Student: The target is an ArnR1-like winged helix-turn-helix domain-containing protein from Nitrososphaerota: MKNRSDIEVMASILRSATNGWEYKTSMMNTAAISHSQLIRYLAIGIEKELIEYSGTTGLYRTTESGVFYLRKYEQMVSMLPSVPEILDLEKDPDSPKSPDHVYSSVS

The starting antibody Fv, with heavy (H:) and light (L:) chains each numbered sequentially, is: VH: QVQLVQSGAEVKKPGSSVKVSCKASGGTFNESPYSWVRQAPGQGLEYLGYISPINGITNYNEKFKGRVTITADKSTSTAYMELSSLRSEDTAVYYCARDNESRKTPYSAFEVWGQGTMVTVSS VL: DVVMTQSPLSLPVTLGQPASISCRSSQSLLDELAALFRNWFQQRPGQSPRRLIYKVSKLASGVPDRFSGSGSGTDFTLKISRVEAEDVGVYYCMQDWEAPHTFGQGTKLEIK

In silico complex, binder last:
């Protein structure tokens, strides 16, 4: 529904696996993306060494480089006004109910 | 850094069992699966299975299902592989392997290898 | 199970010359994550295996840069730019995307 940047989606995936080894389904739910989108972001994340995969267990964990990426992302976001404040002025009040996809509350 | 030291060579008769130990030192025992791989003389590498010591979850290569049991003892930092109903074709060097401790190094259950344990099955 | 097929199985090489070993996986190319989990191991005579290459092309710690890996899809390759005497041994490709992890048959590298 709402378009999020690749940087924002990657940060959501990495944040979900920062505190331990995580399942694909957990990361998919946290980032609110499809399975095929998750696979694409995981491929990029693994290539960039932001997240790691254990073929033994089938689980994922954010690396030290991934944590560094998150810190840089959060610093950058903290310097800018919230995107939903800007978008709320243009939002159609009659929009149908949808899952929460407010991206100005990027964690 | 993590080191893996395995038990010594064994000679067994067909139909018996062998249990090989793999003691970890220099790291946190629970933070890696322990995988077992064997190599018959002059042959290639063959994966047997693993254990995750944190939760006790195991997975075995179907070829060996029913004959292989992999366990871990947290109190001694030791993983074990037991192979039952031994046959002459089970003669091999048995290796354990695990991940390295640091999140700064490449991530693979095959980063650190034990020295191997020769198991000879003969009548 | 994913089948890993190496060639050649025996590789005599003159000291200082290049060497190349190929591996093909049976796994489908449709899963781009699976294709990333290709490894090369070296086993010197009388020693445990050691990892040389992970993620197709990345050198493991302490591995000299005369070793390189490449590949895409089901096919990937280990190259040694100049073979040294210490490179004698058996080389295995391996996939660690899913259990059971599977190894190629091995390629025995010998000095002519």
């Amino acid at each position: 529904m709402k378009n999020r940047s690749d940087i924002e989606v990657m940060a959501s995936i990495l944040r979900s696996a920062t505190n331990g080894w995580e399942y694909k389904t957990s990361m998919m739910n946290t980032a609110a993306i499809s399975h095929s989108q998750l696979i694409r972001y995981l491929a990029i994340g693994i290539e960039k060494e932001l997240i790691e995969y254990s073929g033994t267990t089938g689980l994922y964990r954010t690396t030290e480089s991934g944590v560094f990426y998150l810190r840089k992302y959060e610093q950058m976001v903290s310097m800018l006004p919230s995107v939903p404040e800007i978008l709320d002025l243009e939002k159609d009040p009659d929009s149908p109910k949808s899952p929460d996809h407010v991206y100005s509350s990027v964690s | 850094q993590v080191q893996l030291v395995q038990s010594g060579a064994e000679v067994k008769k067909p139909g018996s069992s062998v249990k090989v130990s793999c003691k970890a030192s220099g790291g946190t025992f629970n933070e890696s699966p322990y995988s077992w791989v064997r190599q018959a003389p002059g042959q290639g590498l063959e994966y047997l299975g693993y254990i995750s010591p944190i939760n006790g979850i195991t997975n075995y290569n179907e070829k060996f299902k029913g004959r292989v049991t992999i366990t871990a003892d947290k109190s001694t930092s030791t993983a074990y592989m037991e192979l039952s109903s031994l046959r002459s074709e089970d003669t091999a060097v048995y290796y354990c392997a695990r991940d390295n401790e640091s999140r700064k190094t490449p991530y693979s259950a095959f980063e650190v290898w034990g020295q191997g344990t020769m198991v000879t099955v003969s009548s | 199970d994913v089948v890993m097929t190496q060639s050649p199985l025996s590789l005599p090489v003159t000291l200082g010359q290049p060497a190349s070993i190929s591996c093909r996986s049976s796994q489908s190319l449709l899963d781009e994550l699976a294709a990333l989990f290709r490894n090369w191991f070296q086993q010197r005579p009388g020693q445990s295996p050691r990892r040389l290459i992970y993620k197709v092309s990345k050198l493991a710690s302490g591995v000299p840069d005369r070793f390189s890996g490449s590949g895409s899809g089901t096919d990937f390759t280990l190259k040694i730019s100049r073979v040294e005497a210490e490179d004698v041994g058996v080389y295995y490709c391996m996939q660690d995307w899913e259990a059971p992890h599977t190894f190629g048959q091995g390629t025995k590298l010998e000095i002519k």

Tutor: Every structure and every effect on binding here is computed, not measured.

Student: The first variant swaps H:Tyr107 to Leu and L:His101 to Asn. The tyrosine touches target Glu52; the histidine touches target Gly55 and hydrogen-bonds to Thr56. Is predicted binding worse than at the start?

Tutor: Yes, worse. No reliable bound structure emerges to explain why.

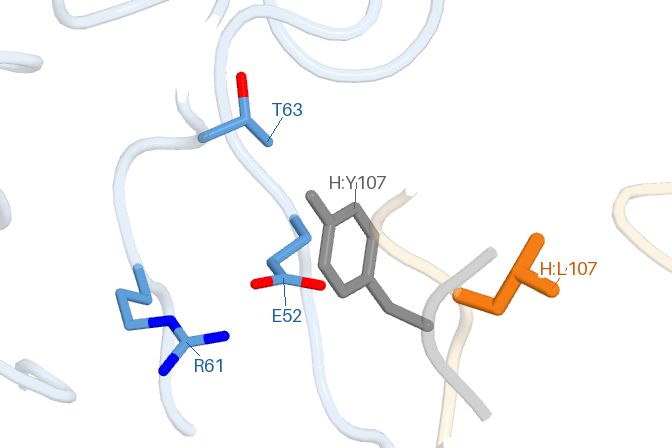
H:Tyr107 to Leu near Glu52 and Arg61, with the old side chain gray, the new orange and target residues blue. The close-ups each come from a single predicted structure, whose polar contacts are dashed; the text goes by what most predictions agree on, which may be fewer bonds.

Student: H:Pro33 rests against target Thr56. Can H:Pro33 to Ala be regarded as beneficial?

Tutor: Yes, it is predicted to help, and becomes the running best. Alanine keeps the contact and H:Asp99 gains a hydrogen bond to Thr56, though L:Lys55 loses its bond to target Ile46. Removing the rigid ring may let neighbors settle around Thr56.

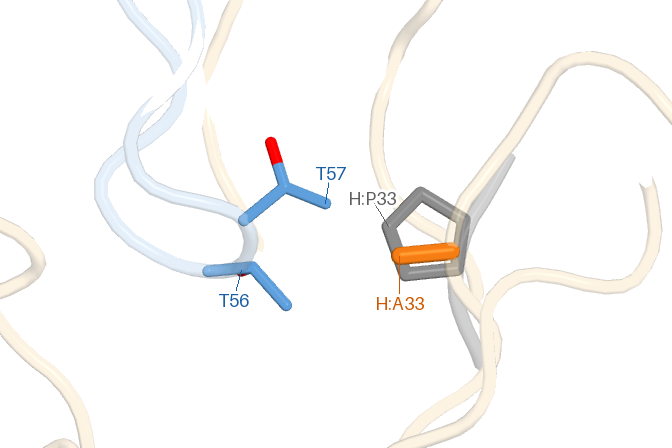
H:Pro33 to Ala beside target Thr56 and Thr57.

Student: H:Arg103 touches target Glu64 and the similarly charged Arg61, and hydrogen-bonds to Thr18's backbone. Does H:Arg103 to Tyr improve on the running best?

Tutor: No, predicted binding declines sharply. With no trustworthy placement on the target, the cause is unclear.

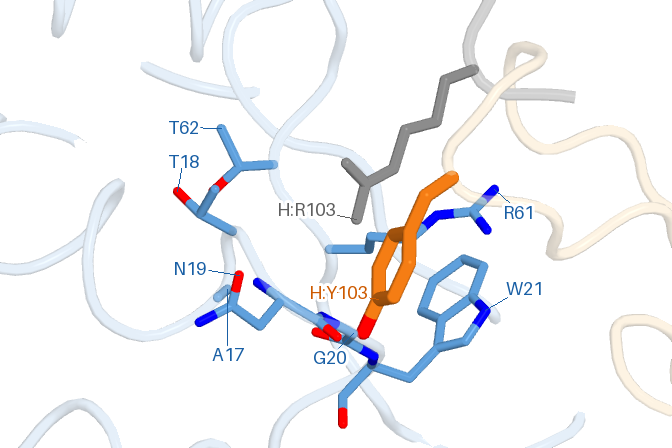
H:Arg103 to Tyr, overlaid on the earlier pose, near target Thr18 and Arg61.

Student: Which way does affinity shift with L:Asp31 to Asn, L:Leu59 to Arg and L:Ala99 to Gln? Only the alanine has a steady contact, a backbone hydrogen bond with target Gly55.

Tutor: Upward, in the prediction, and all three carry forward. L:Gln99 hydrogen-bonds to target Thr56's backbone, L:Asn31 grazes target Ile39, and L:Arg59 finds no lasting partner. Glutamine's polar reach may help, but no swap is isolated.

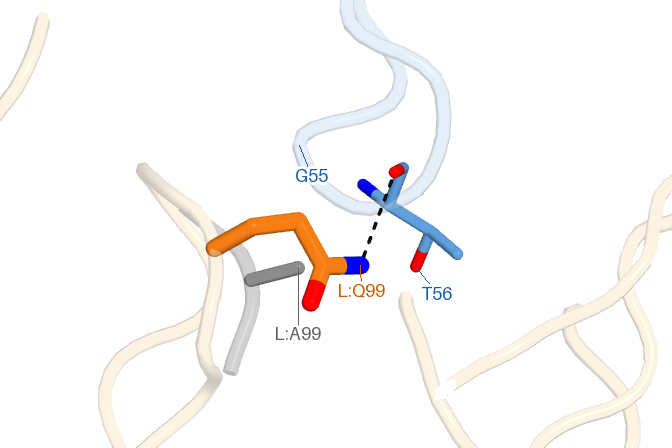
L:Ala99 to Gln beside target Gly55 and Thr56.

Student: Suppose H:Tyr107 to Leu comes with L:Leu36 to Asp. The tyrosine now touches target Trp21, Glu52 and Ser54, while L:Leu36 brushes target Ile46. What happens?

Tutor: Binding is expected to weaken. H:Leu107 keeps the same partners, but L:Asp36 loses touch with Ile46. A charge may suit that nonpolar surface poorly, though either swap could be responsible.

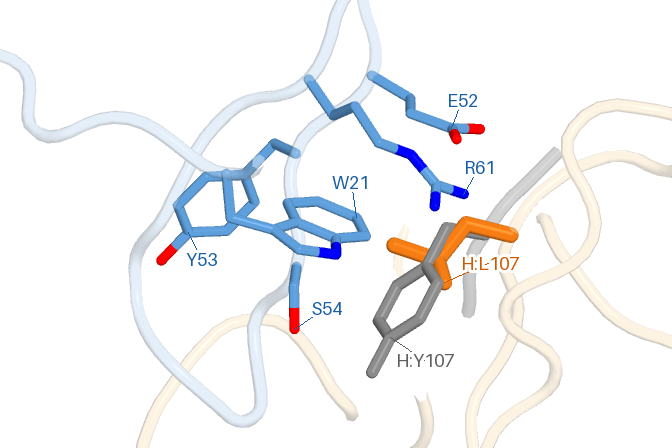
H:Tyr107 to Leu among target Trp21, Glu52 and Ser54.

Student: What are H:Arg103 to Tyr and L:Trp97 to Tyr likely to do together? The arginine lies against target Arg61; the tryptophan contacts target Tyr53, with a backbone hydrogen bond.

Tutor: Enhance predicted binding, giving a new running best. H:Tyr103 meets target Gly20 and Arg61, L:Tyr97 preserves the Tyr53 contacts, and H:Ser102 gains a backbone hydrogen bond to Arg61. Relieving charge repulsion may help, but H:Arg103 to Tyr fares badly alone, so any benefit seems to depend on the light-chain swaps, this one or the earlier ones.

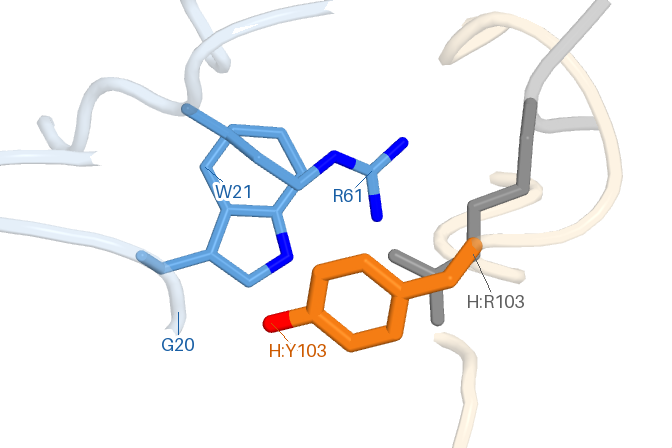
H:Arg103 to Tyr near target Gly20 and Arg61, with the old binder overlaid on the new pose.

Student: Take H:Tyr107 to Ala, L:Leu36 to Ile and L:Gln99 to Asn. On the target, the tyrosine covers Trp21 and Glu52 through Ser54, the leucine touches Ala43, Ile46 and Glu47, and the glutamine bonds to Thr56. Is this variant worse?

Tutor: Yes, far worse as modelled. H:Ala107 retains only Glu52 and L:Ile36 loses Glu47, while L:Asn99 keeps its bond. Losing the ring's broad packing and the hydrogen bond to Ser54 plausibly contributes.

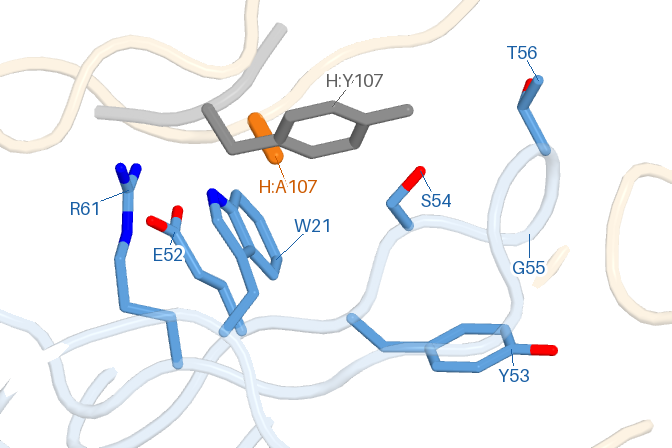
H:Tyr107 to Ala among target Trp21, Glu52, Tyr53 and Ser54.

Student: Is H:Tyr107 to Trp, at that same patch, beneficial alongside L:Asp96 to His? The aspartate only skims target Tyr53 and Gly55.

Tutor: No, it is predicted to be strongly detrimental. No dependable complex emerges, so crowding by the larger rings is only a guess.

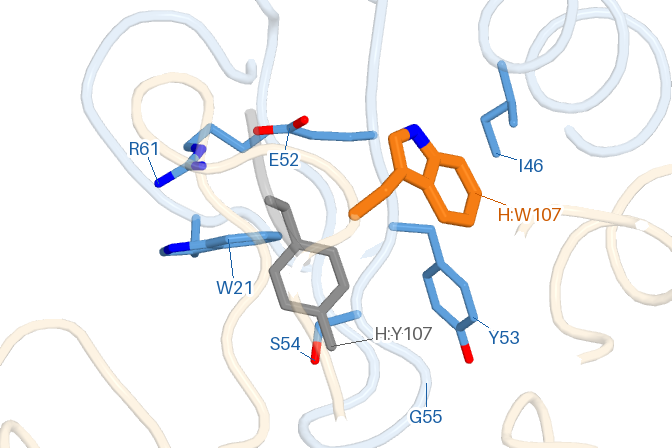
H:Tyr107 to Trp, overlaid on the earlier pose, near target Trp21, Glu52 and Tyr53.

Student: Consider H:Tyr50 to Gln, H:Tyr103 to Arg and L:His101 to Tyr. Respectively, the old residues touch target Thr56 and Thr57, Gly20 and Arg61, and Gly55 and Thr56. Does binding improve?

Tutor: No, computed binding declines steeply. H:Gln50 hydrogen-bonds to Thr56 but loses Thr57, and L:Tyr101 lacks histidine's bond to Thr56. H:Arg103 bonds to the target backbone, yet returns positive charge beside Arg61. Packing against target Trp21 also disappears, so several losses may add up.

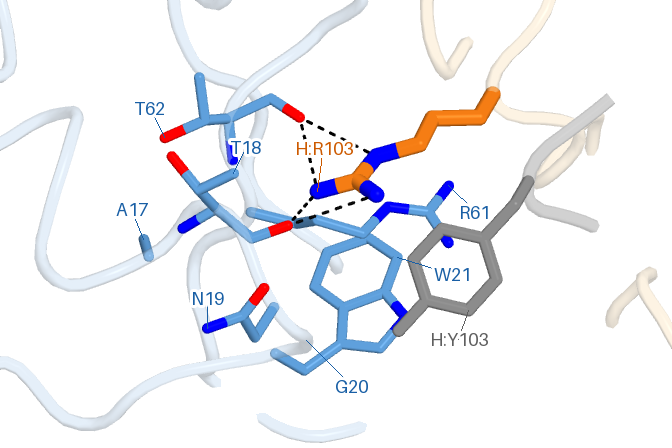
H:Tyr103 to Arg near target Thr18, Arg61 and Thr62.

Student: Predict the direction for H:Glu101 to Asp, H:Ser102 to Asp and L:Leu36 to Thr. Both heavy-chain residues bond through their backbones to target Arg61, the glutamate also touches target Trp21, and the leucine lies along the target helix around Ile46.

Tutor: Downward; predicted affinity drops greatly. None of the new residues holds a steady contact. Adjacent aspartates may reshape the heavy-chain loop despite the nearby positive charge, and threonine may be too short for the helix.

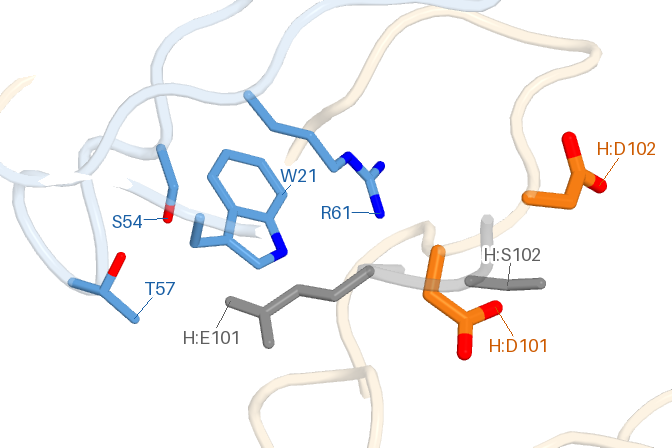
H:Glu101 to Asp and H:Ser102 to Asp near target Trp21 and Arg61.

Student: Suppose H:Tyr107 to Trp joins L:Asn31 to Gly and L:Asp96 to Ala. The tyrosine spans target Trp21 and the Glu52 strand, the asparagine meets target Ile39, and the aspartate grazes target Tyr53 and Gly55. What happens?

Tutor: Binding is expected to weaken greatly, with no credible pose to interpret. Tryptophan again falls under suspicion, but its companions could matter too.

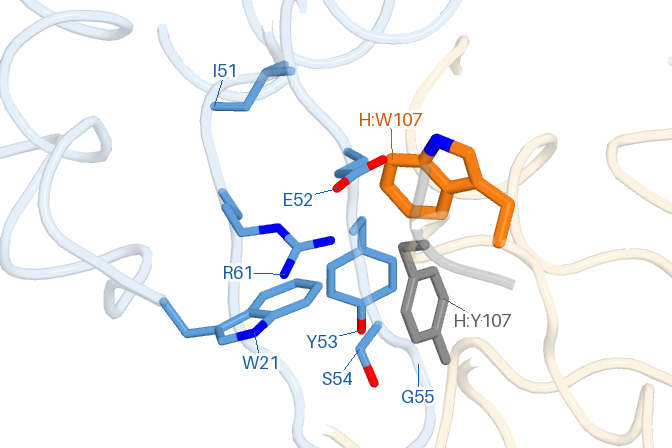
H:Tyr107 to Trp, superimposed on the earlier pose, beside target Trp21, Glu52 and Ser54.

Student: What are H:Tyr34 to Phe, H:Asp99 to Glu and L:Glu32 to Pro likely to do? The tyrosine has no stable target contact, the aspartate bonds to target Thr56, and the glutamate touches target Ala43.

Tutor: Diminish predicted binding severely. H:Glu99 bonds to target Ser54 and Thr56, and L:Pro32 touches target Ala43 and Ile39, which L:Asn31 releases. These contacts don't explain so large a drop.

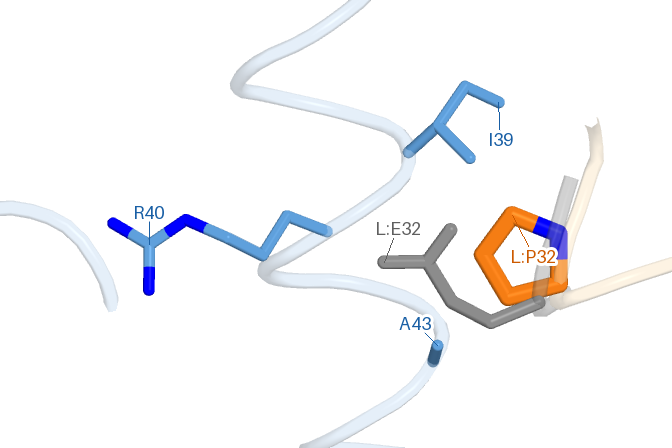
L:Glu32 to Pro beside target Ile39 and Ala43.

Student: Is a variant with H:Asp99 to Ser, H:Tyr103 to Trp and L:Leu33 to Val worse? On the target, the aspartate bonds to Thr56, the tyrosine meets Gly20 and Arg61, and the leucine touches Ile39, Leu42 and Ala43.

Tutor: Yes, much worse by prediction. H:Ser99 hardly reaches Thr56 and H:Trp103 loses Gly20, whereas L:Val33 keeps its partners and adds target Ile46. The missing Thr56 hydrogen bond is one plausible cause.

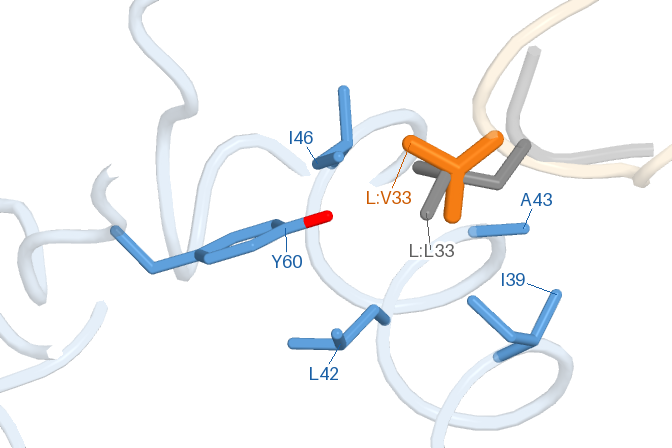
L:Leu33 to Val among target Ile39, Leu42, Ala43 and Ile46.

Student: Can H:Glu101 to Leu, L:Glu32 to Pro and L:His101 to Phe be called beneficial? Respectively, the old residues contact target Trp21 and Arg61, Ala43, and Gly55 and Thr56.

Tutor: No, predicted binding is about the same, so the running best stays. H:Leu101 adds a backbone bond to Trp21 and touches target Thr57, L:Pro32 again reaches target Ile39, and L:Phe101 lies against Gly55 and Thr56 without the hydrogen bond. Gains and losses may cancel.

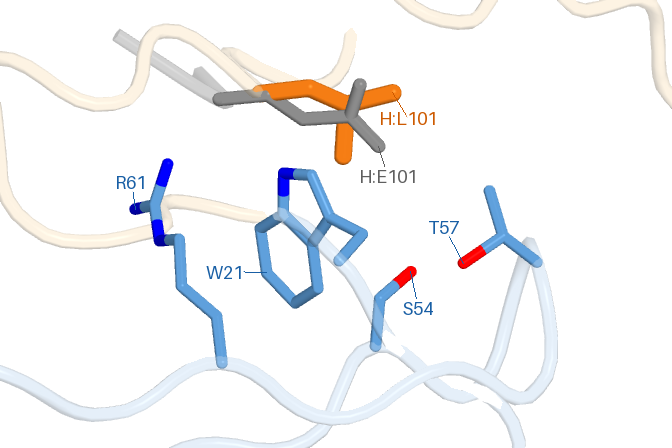
H:Glu101 to Leu near target Trp21, Thr57 and Arg61.

Student: Which design is best overall?

Tutor: The one carrying H:Pro33 to Ala, H:Arg103 to Tyr, L:Asp31 to Asn, L:Leu59 to Arg, L:Trp97 to Tyr and L:Ala99 to Gln. Its interface is confidently modelled, and it is predicted to bind far better than the start: VH: QVQLVQSGAEVKKPGSSVKVSCKASGGTFNESAYSWVRQAPGQGLEYLGYISPINGITNYNEKFKGRVTITADKSTSTAYMELSSLRSEDTAVYYCARDNESYKTPYSAFEVWGQGTMVTVSS VL: DVVMTQSPLSLPVTLGQPASISCRSSQSLLNELAALFRNWFQQRPGQSPRRLIYKVSKRASGVPDRFSGSGSGTDFTLKISRVEAEDVGVYYCMQDYEQPHTFGQGTKLEIK

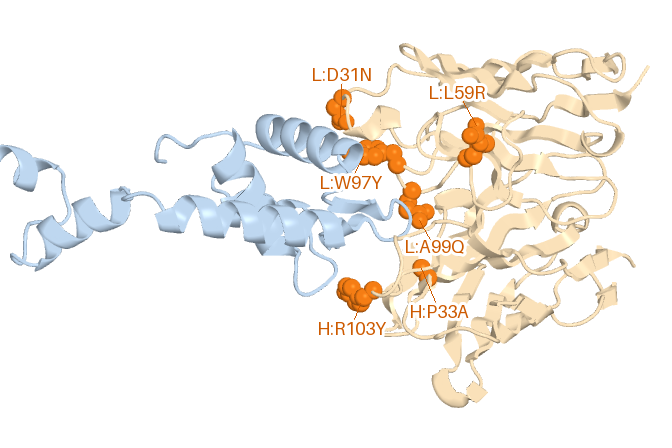
The final complex, target pale blue and binder pale orange, with changed side chains as orange spheres.

Student: What does this target want from a binder?

Tutor: Along the target helix from Ile39 to Ile46, the predictions favor nonpolar packing by L:Leu33, L:Leu36 and L:Phe37, with L:Lys58 forming a salt bridge to target Glu49 nearby. Over the target's strands they favor tyrosines: H:Tyr107 across Glu52 to Ser54, and H:Tyr103 against Arg61 together with L:Tyr97 against Tyr53. The backbones of H:Glu101 and H:Ser102 also hold Arg61. Around target Thr56, they favor a small H:Ala33, packing by H:Tyr50, and hydrogen bonds from H:Asp99, L:Gln99 and L:His101.

They disfavor replacing H:Tyr107 or H:Asp99, making L:Leu36 polar, and putting aspartates at H:101 and H:102, though all those warnings come from combined swaps.